# Engineering an antibody Fv against a heavy-metal-associated domain

The target is a heavy-metal-associated domain protein from Burkholderiales.

Target sequence: MNIIDLDVQGMTCGACVQRVTTALAPIDGVQDVAVDLRAGRVRVTAEANVAPSQLISALAARRYESEVVTNGAPSGQATDSPPPPAAPEGGCCCS

Starting Fv, numbered sequentially along each chain: VH: EVQLVESGGGLVQPGGSLRLSCAASGFTLSSYFMHWVRQAPGKGLEWVASISANFGLTSYADSVKGRFTISADTSKNTAYLQMNSLRAEDTAVYYCARDAGPPEYISPADSYFAYWGQGTLVTVSS VL: DIQMTQSPSSLSASVGDRVTITCRASQSIGNYLAWYQQKPGKAPKLLIYSASTLQSGVPSRFSGSRSGTDFTLTISSLQPEDFATYYCQQYIGTPPITFGQGTKVEIK

Structure prediction before any mutation:
Amino acid sequence: MNIIDLDVQGMTCGACVQRVTTALAPIDGVQDVAVDLRAGRVRVTAEANVAPSQLISALAARRYESEVVTNGAPSGQATDSPPPPAAPEGGCCCS
Amino acid sequence: EVQLVESGGGLVQPGGSLRLSCAASGFTLSSYFMHWVRQAPGKGLEWVASISANFGLTSYADSVKGRFTISADTSKNTAYLQMNSLRAEDTAVYYCARDAGPPEYISPADSYFAYWGQGTLVTVSS
Amino acid sequence: DIQMTQSPSSLSASVGDRVTITCRASQSIGNYLAWYQQKPGKAPKLLIYSASTLQSGVPSRFSGSRSGTDFTLTISSLQPEDFATYYCQQYIGTPPITFGQGTKVEIK
């Protein structure tokens, strides 16, 4: 099993968690999707045949921009990112 | 030993209010998602509401939004369901349930209900 | 909303029969499906999680399987104590949660 960590912009509430989970978890080879809402991160546990680009594309289809977390930087340690942009269309928390 | 004990059910008039309690023992309630699931007489199971005190999240079924409020008192290790504007269709046995494991993150992996209380009956009738 | 459709609504079978209950999801839910047994006047009891994993203490005559969005609960040799109503539950929503409408198993 591989672990793929994604930085995901615009996750602000439980409705975002549902949208992210239902976008990623059905992908063949994905075993678990764990959301750290405070850090804006998603951890995907998946078989080796799951490409990170496939996960990014699935989130983009739901209007969540994301990128792979590399170089061992957990989201809770040293983020200098600005506040997340406004919630994506599709109604997380602001609908 | 994990235990969930519901209380507060009873007979209430339409338009009335009632508060249900789910007293938890054997685990720290704030570490888990807690749920209310109801079952009308002779009918199936219907999820009603969920809370995670640790994540600061609540969720409601569309059928109860705006009328029901789920809450938790971590000092009493108890979850609550405040039910307002009750209707005849809210008549049911109300179960409290807990997820299988304590999540460090929000994940579906353990979001099935391993532990249930025995239920408390709410009857909404004139 | 993810709808879970169980079939049949009820069935009658004899002790020793192989019983199969199906549950279909309205969209892909992966393996995030649980099965519950409920006897009259009792709370539901978890049988299977993750589509096919038996909960501790559940007899091995119970099994679960998945084919796409179709899920199956099988009782390989029905026993008198298996008289109950069975529910499937999707949990990919985390919540929201939805249950199938139930399948009543009656012993002849």
């Amino acid at each position: 099993m591989n672990i793929i960590d994604l930085d995901v912009q615009g996750m602000t509430c439980g409705a975002c968690v549902q949208r992210v989970t239902t976008a990623l978890a059905p992908i063949d080879g994905v075993q678990d999707v764990a959301v750290d809402l405070r850090a804006g991160r998603v951890r995907v546990t998946a078989e080796a045949n799951v490409a990170p680009s496939q996960l990014i594309s699935a989130l983009a289809a739901r209007r969540y921009e994301s990128e792979v977390v590399t170089n061992g930087a957990p989201s809770g340690q040293a983020t200098d990112s600005p506040p997340p942009p406004a919630a994506p269309e599709g109604g997380c928390c602001c609908s | 030993e994990v235990q969930l004990v519901e209380s507060g059910g009873g007979l209430v008039q339409p338009g009335g209010s009632l508060r249900l309690s789910c007293a938890a023992s054997g685990f720290t309630l704030s570490s888990y998602f807690m749920h209310w699931v109801r079952q009308a007489p002779g009918k199936g199971l219907e999820w009603v509401a969920s809370i995670s005190a640790n994540f600061g999240l609540t969720s409601y079924a569309d059928s109860v939004k705006g009328r029901f409020t789920i809450s938790a008192d971590t000092s009493k290790n108890t979850a609550y369901l405040q039910m307002n504007s009750l209707r005849a269709e809210d008549t049911a046995v109300y179960y409290c349930a807990r997820d299988a494991g304590p999540p460090e993150y929000i994940s579906p992996a353990d979001s099935y209900f391993a532990y249930w209380g025995q239920g408390t009956l709410v009857t909404v009738s004139s | 909303d993810i709808q879970m459709t169980q079939s049949p609504s009820s069935l009658s079978a004899s002790v020793g029969d192989r019983v199969t209950i199906t549950c279909r999801a309205s969209q892909s839910i992966g393996n995030y499906l649980a099965w519950y047994q409920q006897k009259p006047g009792k709370a539901p009891k978890l049988l299977i999680y993750s589509a096919s994993t038996l909960q501790s203490g559940v007899p091995s005559r119970f099994s679960g399987s998945r084919s796409g969005t179709d899920f199956t609960l099988t009782i390989s040799s029905l026993q008198p104590e298996d008289f109950a109503t069975y529910y499937c539950q999707q949990y990919i929503g985390t919540p929201p949660i939805t249950f199938g409408q139930g399948t009543k198993v009656e012993i002849k």

All structures, and all judgments of whether a change helps, harms or preserves binding, are computed rather than measured.

## 1. Light-chain I92F

Our calculations indicate that light-chain I92F disfavors complex formation. It puts an aromatic ring in place of a branched aliphatic side chain in CDR-L3. Neither version can be placed reliably on the target, so contacts cannot explain the result. The starting design remains the incumbent.

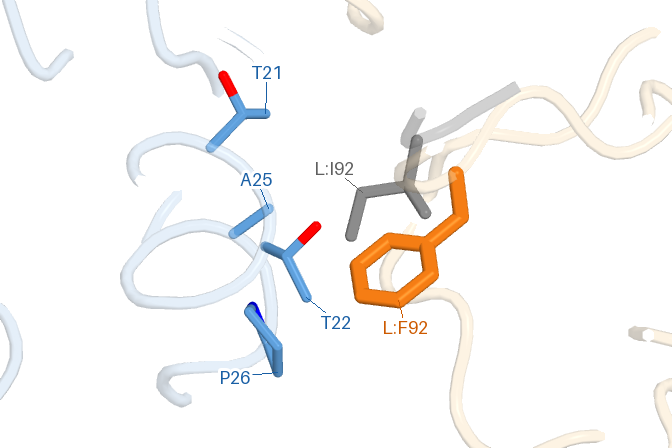
Light-chain I92F near target T21, T22, A25 and P26, with the old side chain gray, the new one orange and target residues blue. Each close-up shows one of several predicted models, with close polar atoms joined by dashes; the description keeps to bonds found in a majority of the models.

## 2. Heavy-chain S107R

Heavy-chain S107R improves predicted affinity. A well-defined complex emerges, in which this CDR-H3 arginine forms a salt bridge with target D32 and rests against target A34. Its length and positive charge, both lacking in serine, probably help anchor the loop. This variant becomes the incumbent.

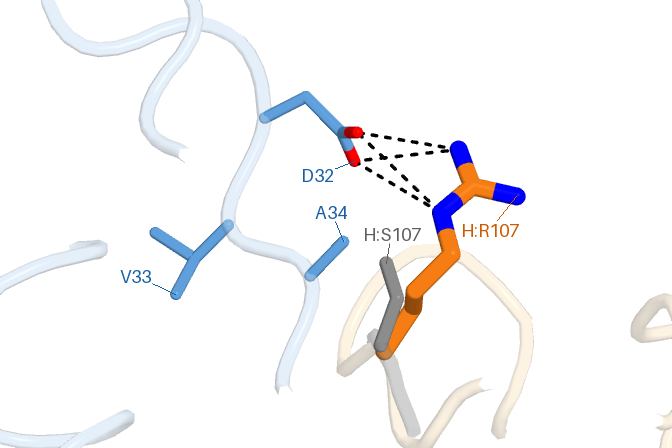
Heavy-chain S107R beside target D32, V33 and A34.

## 3. Light-chain G93D

With light-chain G93D in place, predicted binding falls. The CDR-L3 glycine grazes Q18, T21 and T22 on the target helix, whereas the aspartate variant has no reliable placement. There may be little room for a side chain, or the loop may need glycine's flexibility. The incumbent stands.

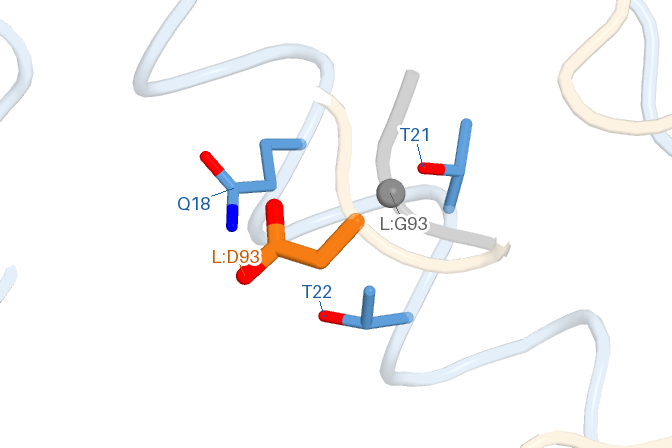
Light-chain G93D, overlaid on the incumbent's pose, near target Q18, T21 and T22.

## 4. Heavy-chain P108V; light-chain G93D and P95L

Heavy-chain P108V with light-chain G93D and P95L is likely a setback. In the incumbent, heavy-chain P108 contacts target T21 and light-chain P95 skims target Q18; the variant's orientation is uncertain. G93D, already unfavorable alone, may mask whatever the proline substitutions do. The combination is discarded.

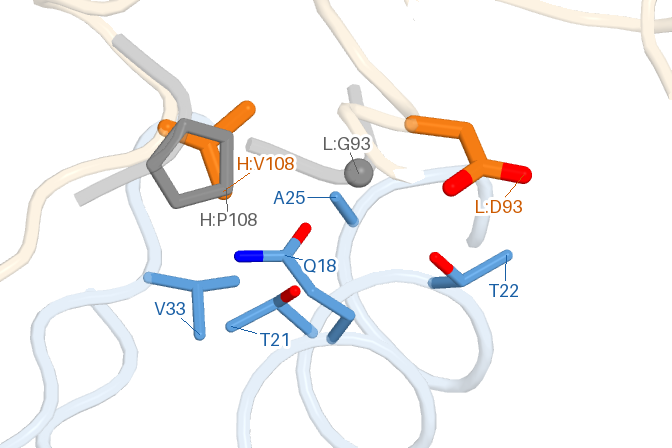
Heavy-chain P108V and light-chain G93D with target Q18, T21, T22, A25 and V33.

## 5. Heavy-chain F55Y and I106R; light-chain G93H

Together, heavy-chain F55Y and I106R and light-chain G93H push predicted binding sharply downward. Originally, heavy-chain F55 and I106 both meet target L37, and I106 also contacts target V17 and hydrogen-bonds to the V35 backbone. The variant docks ambiguously and is dropped. A charge on this nonpolar patch is a plausible, though unisolated, cause.

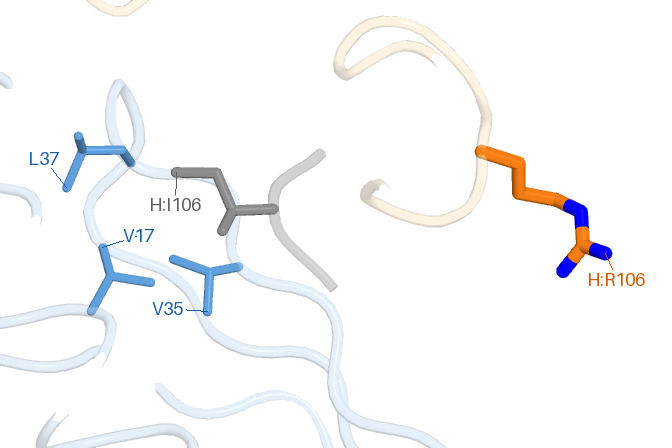
Heavy-chain I106R, overlaid on the incumbent's pose, near target V17, V35 and L37.

## 6. Heavy-chain P108V; light-chain Y32W and I92V

Heavy-chain P108V with light-chain Y32W and I92V makes modelled binding much stronger. Heavy-chain V108 retains target T21, adds A25 and forms a backbone hydrogen bond with target V33. Unlike proline, valine has an amide hydrogen, which may help it pair with this strand. Neighboring heavy-chain A109 gains packing and a backbone hydrogen bond to target D32.

In CDR-L1, light-chain W32 keeps tyrosine's contact with target A25, hydrogen-bonds to that residue's backbone and extends its larger ring to target Q31 and D32. Light-chain V92 holds target A25 and P26 but gives up T22. The contributions cannot be separated, and all three substitutions enter the incumbent.

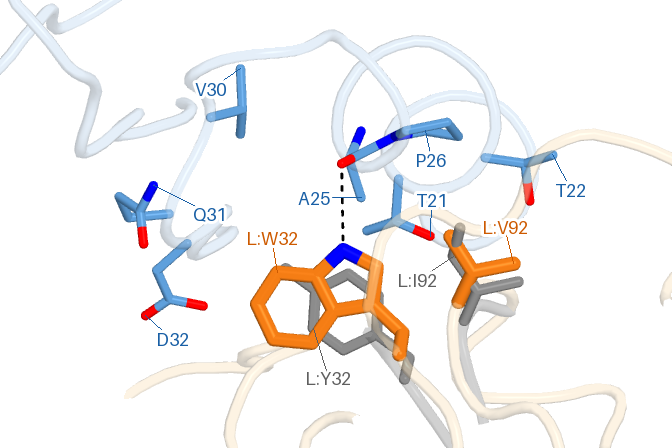
Light-chain Y32W and I92V near target T22, A25, P26, Q31 and D32.

## 7. Heavy-chain A109S; light-chain P95L

Calculations indicate that heavy-chain A109S with light-chain P95L strongly disfavors complex formation. Serine keeps alanine's contacts and adds a hydrogen bond to target D32, while leucine turns a glancing contact with target Q18 into packing. These gains do not explain the loss, a reminder that more contacts need not mean a better design. The incumbent is unchanged.

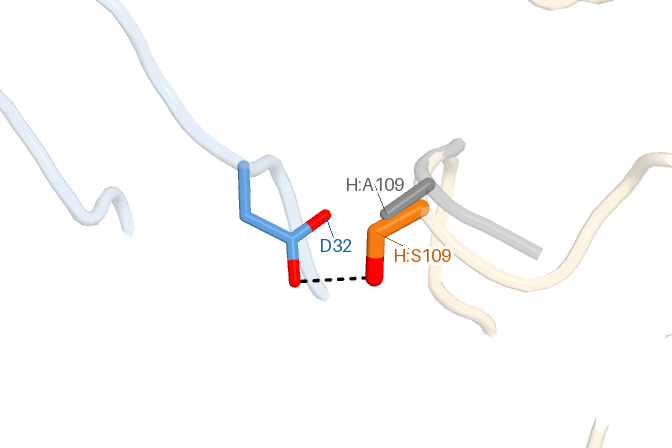
Heavy-chain A109S beside target D32.

## 8. Heavy-chain L57F and A109K; light-chain V92F

Heavy-chain L57F and A109K with light-chain V92F greatly weaken predicted affinity. Heavy-chain L57, in CDR-H2, lies against target C13, G14 and L37, while the other two positions meet target D32, A25 and P26. Enlarging all three leaves no dependable complex, perhaps through crowding, even though lysine's charge complements D32. None is kept.

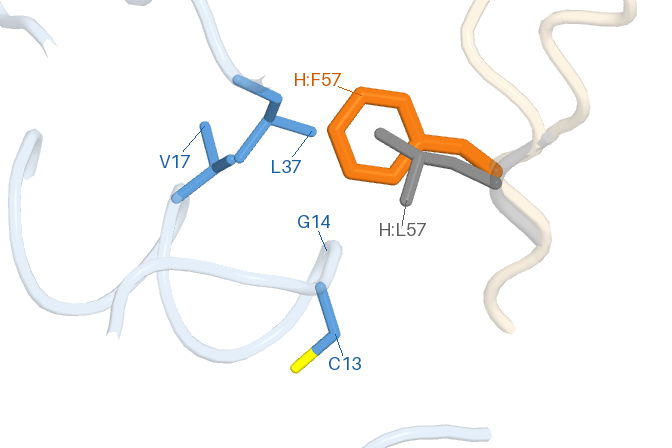
Heavy-chain L57F, overlaid on the incumbent's pose, near target C13, G14, V17 and L37.

## 9. Light-chain P95L and P96S

With light-chain P95L and P96S in place, computed binding rises. The prolines scarcely engage the target, but leucine reaches target G14, serine meets target Q18, and the light-chain G93 backbone hydrogen-bonds to target T21. Removing both rigid residues may let CDR-L3 settle along the helix. Since P95L also appears in losing variants, its partners seem to matter. Both substitutions are carried forward.

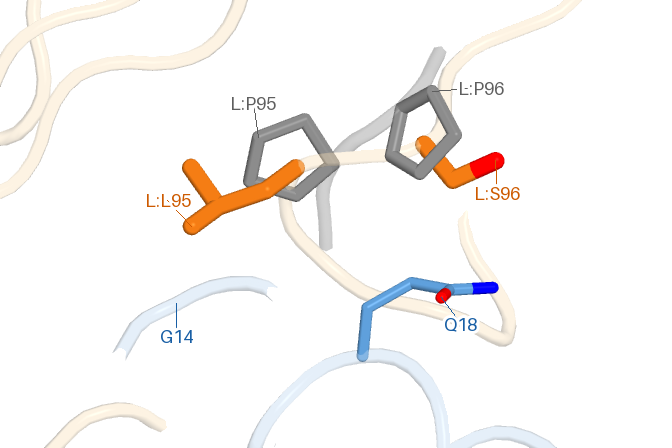
Light-chain P95L and P96S beside target G14 and Q18.

## 10. Heavy-chain I106V and R107Y

Heavy-chain I106V with R107Y is likely a major setback. Valine shortens the side chain that contacts target V17, and tyrosine cannot reproduce arginine's salt bridge to target D32. No clear binding mode remains. The lost charge is the more obvious suspect, although neither substitution is tested alone. The incumbent holds.

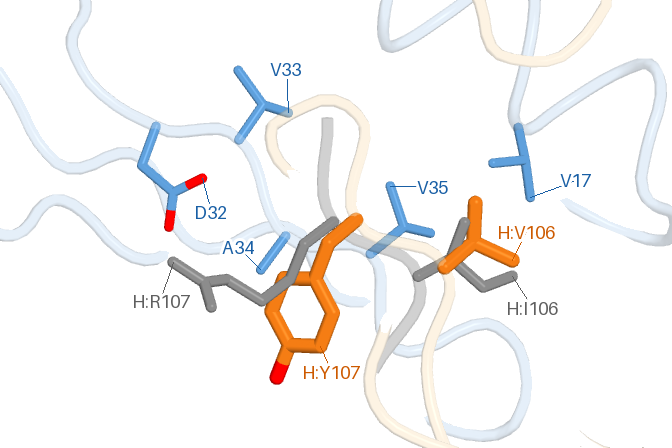
Heavy-chain I106V and R107Y with target V17, D32, A34 and V35.

## 11. Heavy-chain R107V; light-chain S28I and V92S

Heavy-chain R107V with light-chain S28I and V92S drives expected binding steeply downward. Valine removes the charge facing target D32, and serine offers less nonpolar surface to target A25 and P26. Light-chain S28 only brushes target P26 beforehand. The variant cannot be positioned with confidence and is set aside.

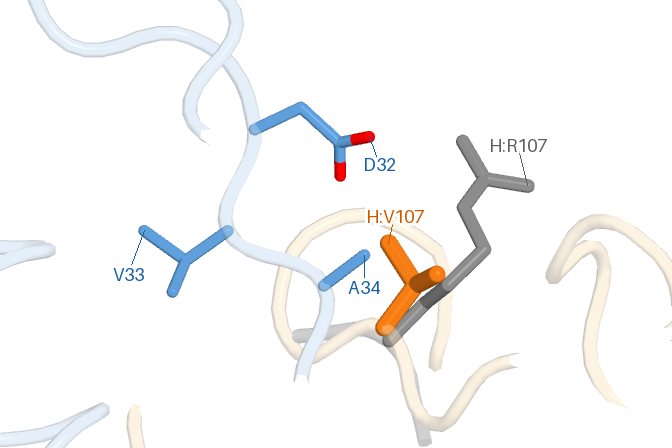
Heavy-chain R107V beside target D32, V33 and A34.

## 12. Light-chain S28I and T94V

Light-chain S28I with T94V makes predicted binding stronger. Where threonine hardly reaches target T21, valine packs against target V17 and T21 and makes a backbone hydrogen bond to T21. Light-chain position 28 stays marginal, so trading threonine's hydroxyl for a methyl is the likelier, though unproven, contributor.

CDR-H3 also adjusts: heavy-chain I106 shifts its packing from target V17 to V35, heavy-chain R107 adds packing against target D32, and heavy-chain Y105 releases target V35 and D36. This variant becomes the incumbent.

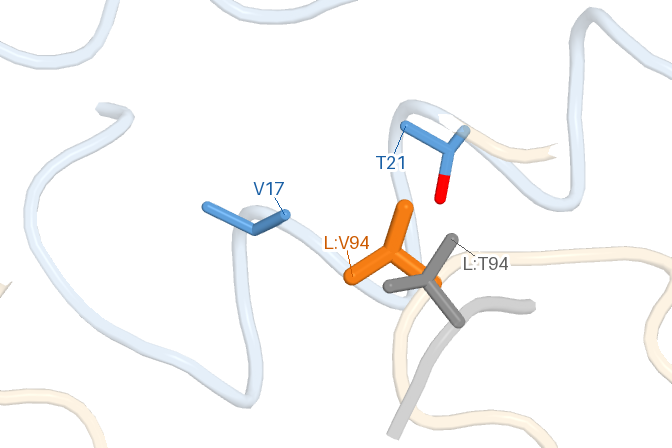
Light-chain T94V beside target V17 and T21.

## 13. Heavy-chain R107S; light-chain V92F

By our calculations, heavy-chain R107S with light-chain V92F strongly disfavors association. Serine hydrogen-bonds to target D32 but forfeits the salt bridge. Phenylalanine adds target A25, while heavy-chain V108 loses its packing there and light-chain W32 its hydrogen bond. New CDR-H2 contacts with target L37 and R38 apparently cannot compensate, and the incumbent stays.

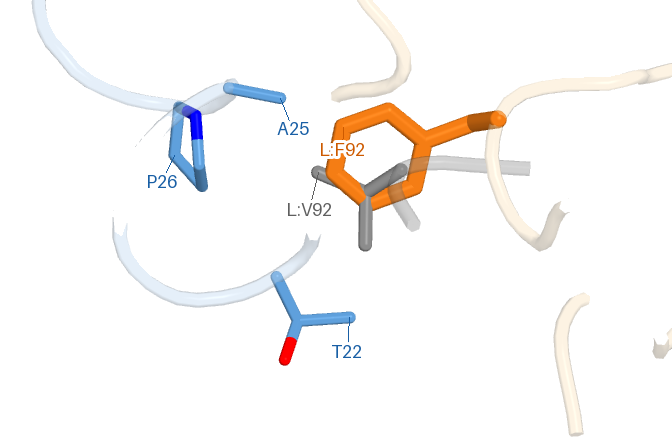
Light-chain V92F near target T22, A25 and P26.

## 14. Heavy-chain S59M; light-chain L95F

Heavy-chain S59M with light-chain L95F leaves predicted affinity about as it is. Methionine exchanges serine's faint contact with target Q18 for packing against target A15. Phenylalanine retains target G14 and adds packing and a backbone hydrogen bond to Q18, which light-chain S96 relinquishes. Gains and losses may cancel, and neither substitution is adopted.

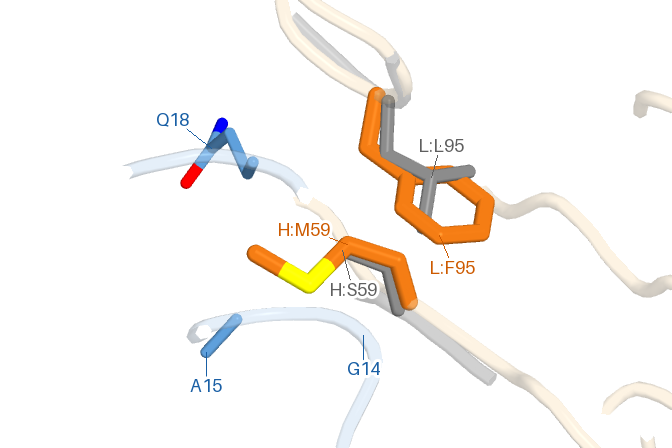
Light-chain L95F and heavy-chain S59M with target G14, A15 and Q18.

## 15. Light-chain W32Y and G93L

With light-chain W32Y and G93L in place, modelled binding falls sharply. Tyrosine covers the same residues as tryptophan but hydrogen-bonds to the target backbone at Q31 and D32 instead of A25. Leucine meets target T22, while light-chain V94 loses its target V17 contact and T21 hydrogen bond. Displacement of CDR-L3 may outweigh the contacts gained by the heavy chain. The incumbent is retained.

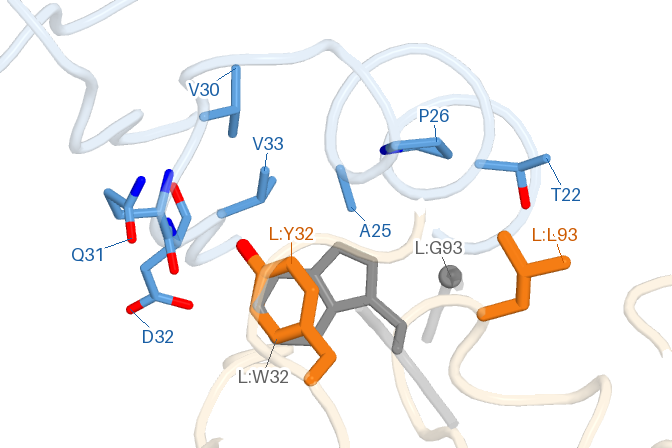
Light-chain W32Y and G93L near target T22, A25, Q31 and D32.

## 16. Heavy-chain I106M and A109S; light-chain G93L

Combining heavy-chain I106M and A109S with light-chain G93L is likely a large step backward. Methionine packs against target V17 rather than V35, serine adds a hydrogen bond to target D32, and leucine meets target Q18. Light-chain V94 loses its hold on target V17 and T21, again suggesting that replacing the adjacent glycine disturbs it. The variant is rejected.

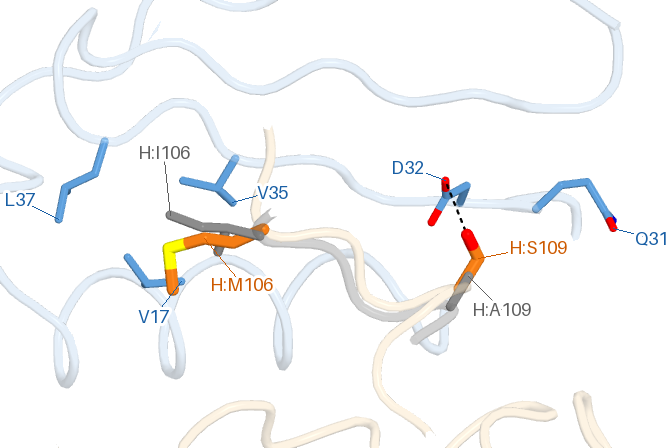
Heavy-chain I106M and A109S with target V17, D32 and V35.

## 17. Light-chain V94G

Light-chain V94G pushes computed binding far downward. Glycine merely grazes target T21, losing valine's packing and hydrogen bond. Heavy-chain I106 and light-chain L95 take up target V17, and light-chain G93 bonds to target T21, but apparently without making up the loss. This single substitution argues that valine matters for packing, loop shape or both, and it stays.

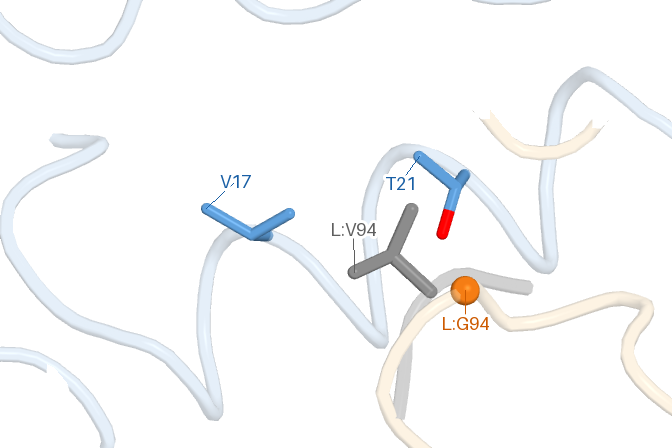
Light-chain V94G beside target V17 and T21.

## 18. Heavy-chain I106Y

Heavy-chain I106Y makes predicted binding weaker. The backbone hydrogen bond with target V35 survives, but packing moves from V35 to target L37, and heavy-chain F55 gains target R38. Isoleucine's branched shape may fit beside the strand better than a ring does. The incumbent is kept.

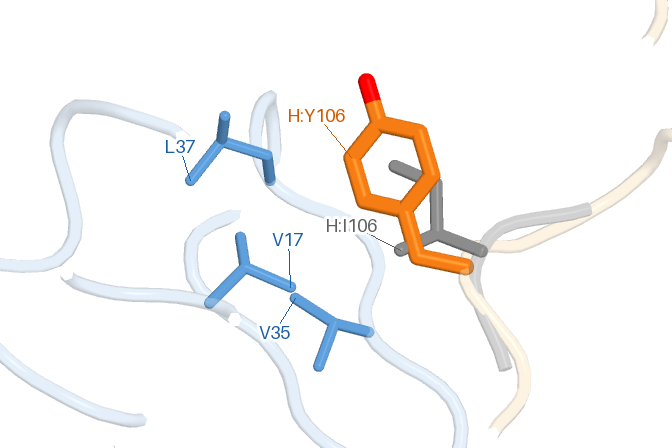
Heavy-chain I106Y near target V17, V35 and L37.

## The final design and what the target favors

The best design is variant 12, predicted to bind far better than the start. It carries heavy-chain S107R and P108V and light-chain S28I, Y32W, I92V, T94V, P95L and P96S.

Final sequence: VH: EVQLVESGGGLVQPGGSLRLSCAASGFTLSSYFMHWVRQAPGKGLEWVASISANFGLTSYADSVKGRFTISADTSKNTAYLQMNSLRAEDTAVYYCARDAGPPEYIRVADSYFAYWGQGTLVTVSS VL: DIQMTQSPSSLSASVGDRVTITCRASQIIGNWLAWYQQKPGKAPKLLIYSASTLQSGVPSRFSGSRSGTDFTLTISSLQPEDFATYYCQQYVGVLSITFGQGTKVEIK

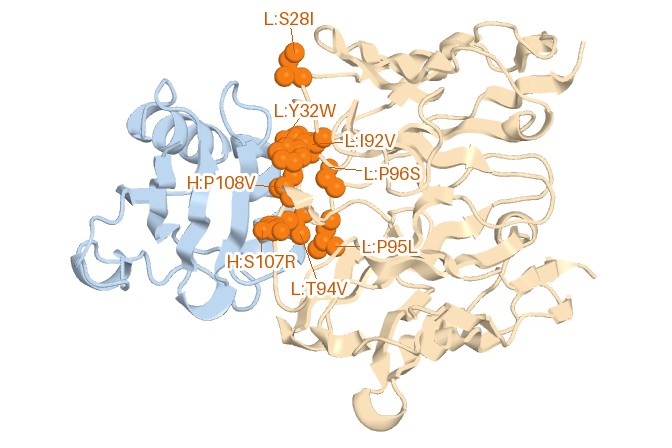
The final complex, with the target pale blue, the binder pale orange and side chains that differ from the start as orange spheres.

Along target D32 to V35, the predictions favor a CDR-H3 that combines backbone pairing with a salt bridge: heavy-chain isoleucine at 106, arginine at 107, valine at 108 and a small alanine at 109. Heavy-chain L57 supplies aliphatic packing against target C13 and L37.

Along the target helix and adjoining loop, they favor light-chain tryptophan at 32, compact valines at 92 and 94, glycine at 93, and leucine and serine replacing the prolines at 95 and 96. Single substitutions support heavy-chain I106 and R107 and light-chain G93 and V94; the other preferences rest mainly on combinations.

The predictions argue against removing the charge facing target D32, placing phenylalanine at light-chain 92, adding a side chain at light-chain 93 or removing the one at 94. Extra contacts elsewhere appear to be poor compensation for disturbing these positions.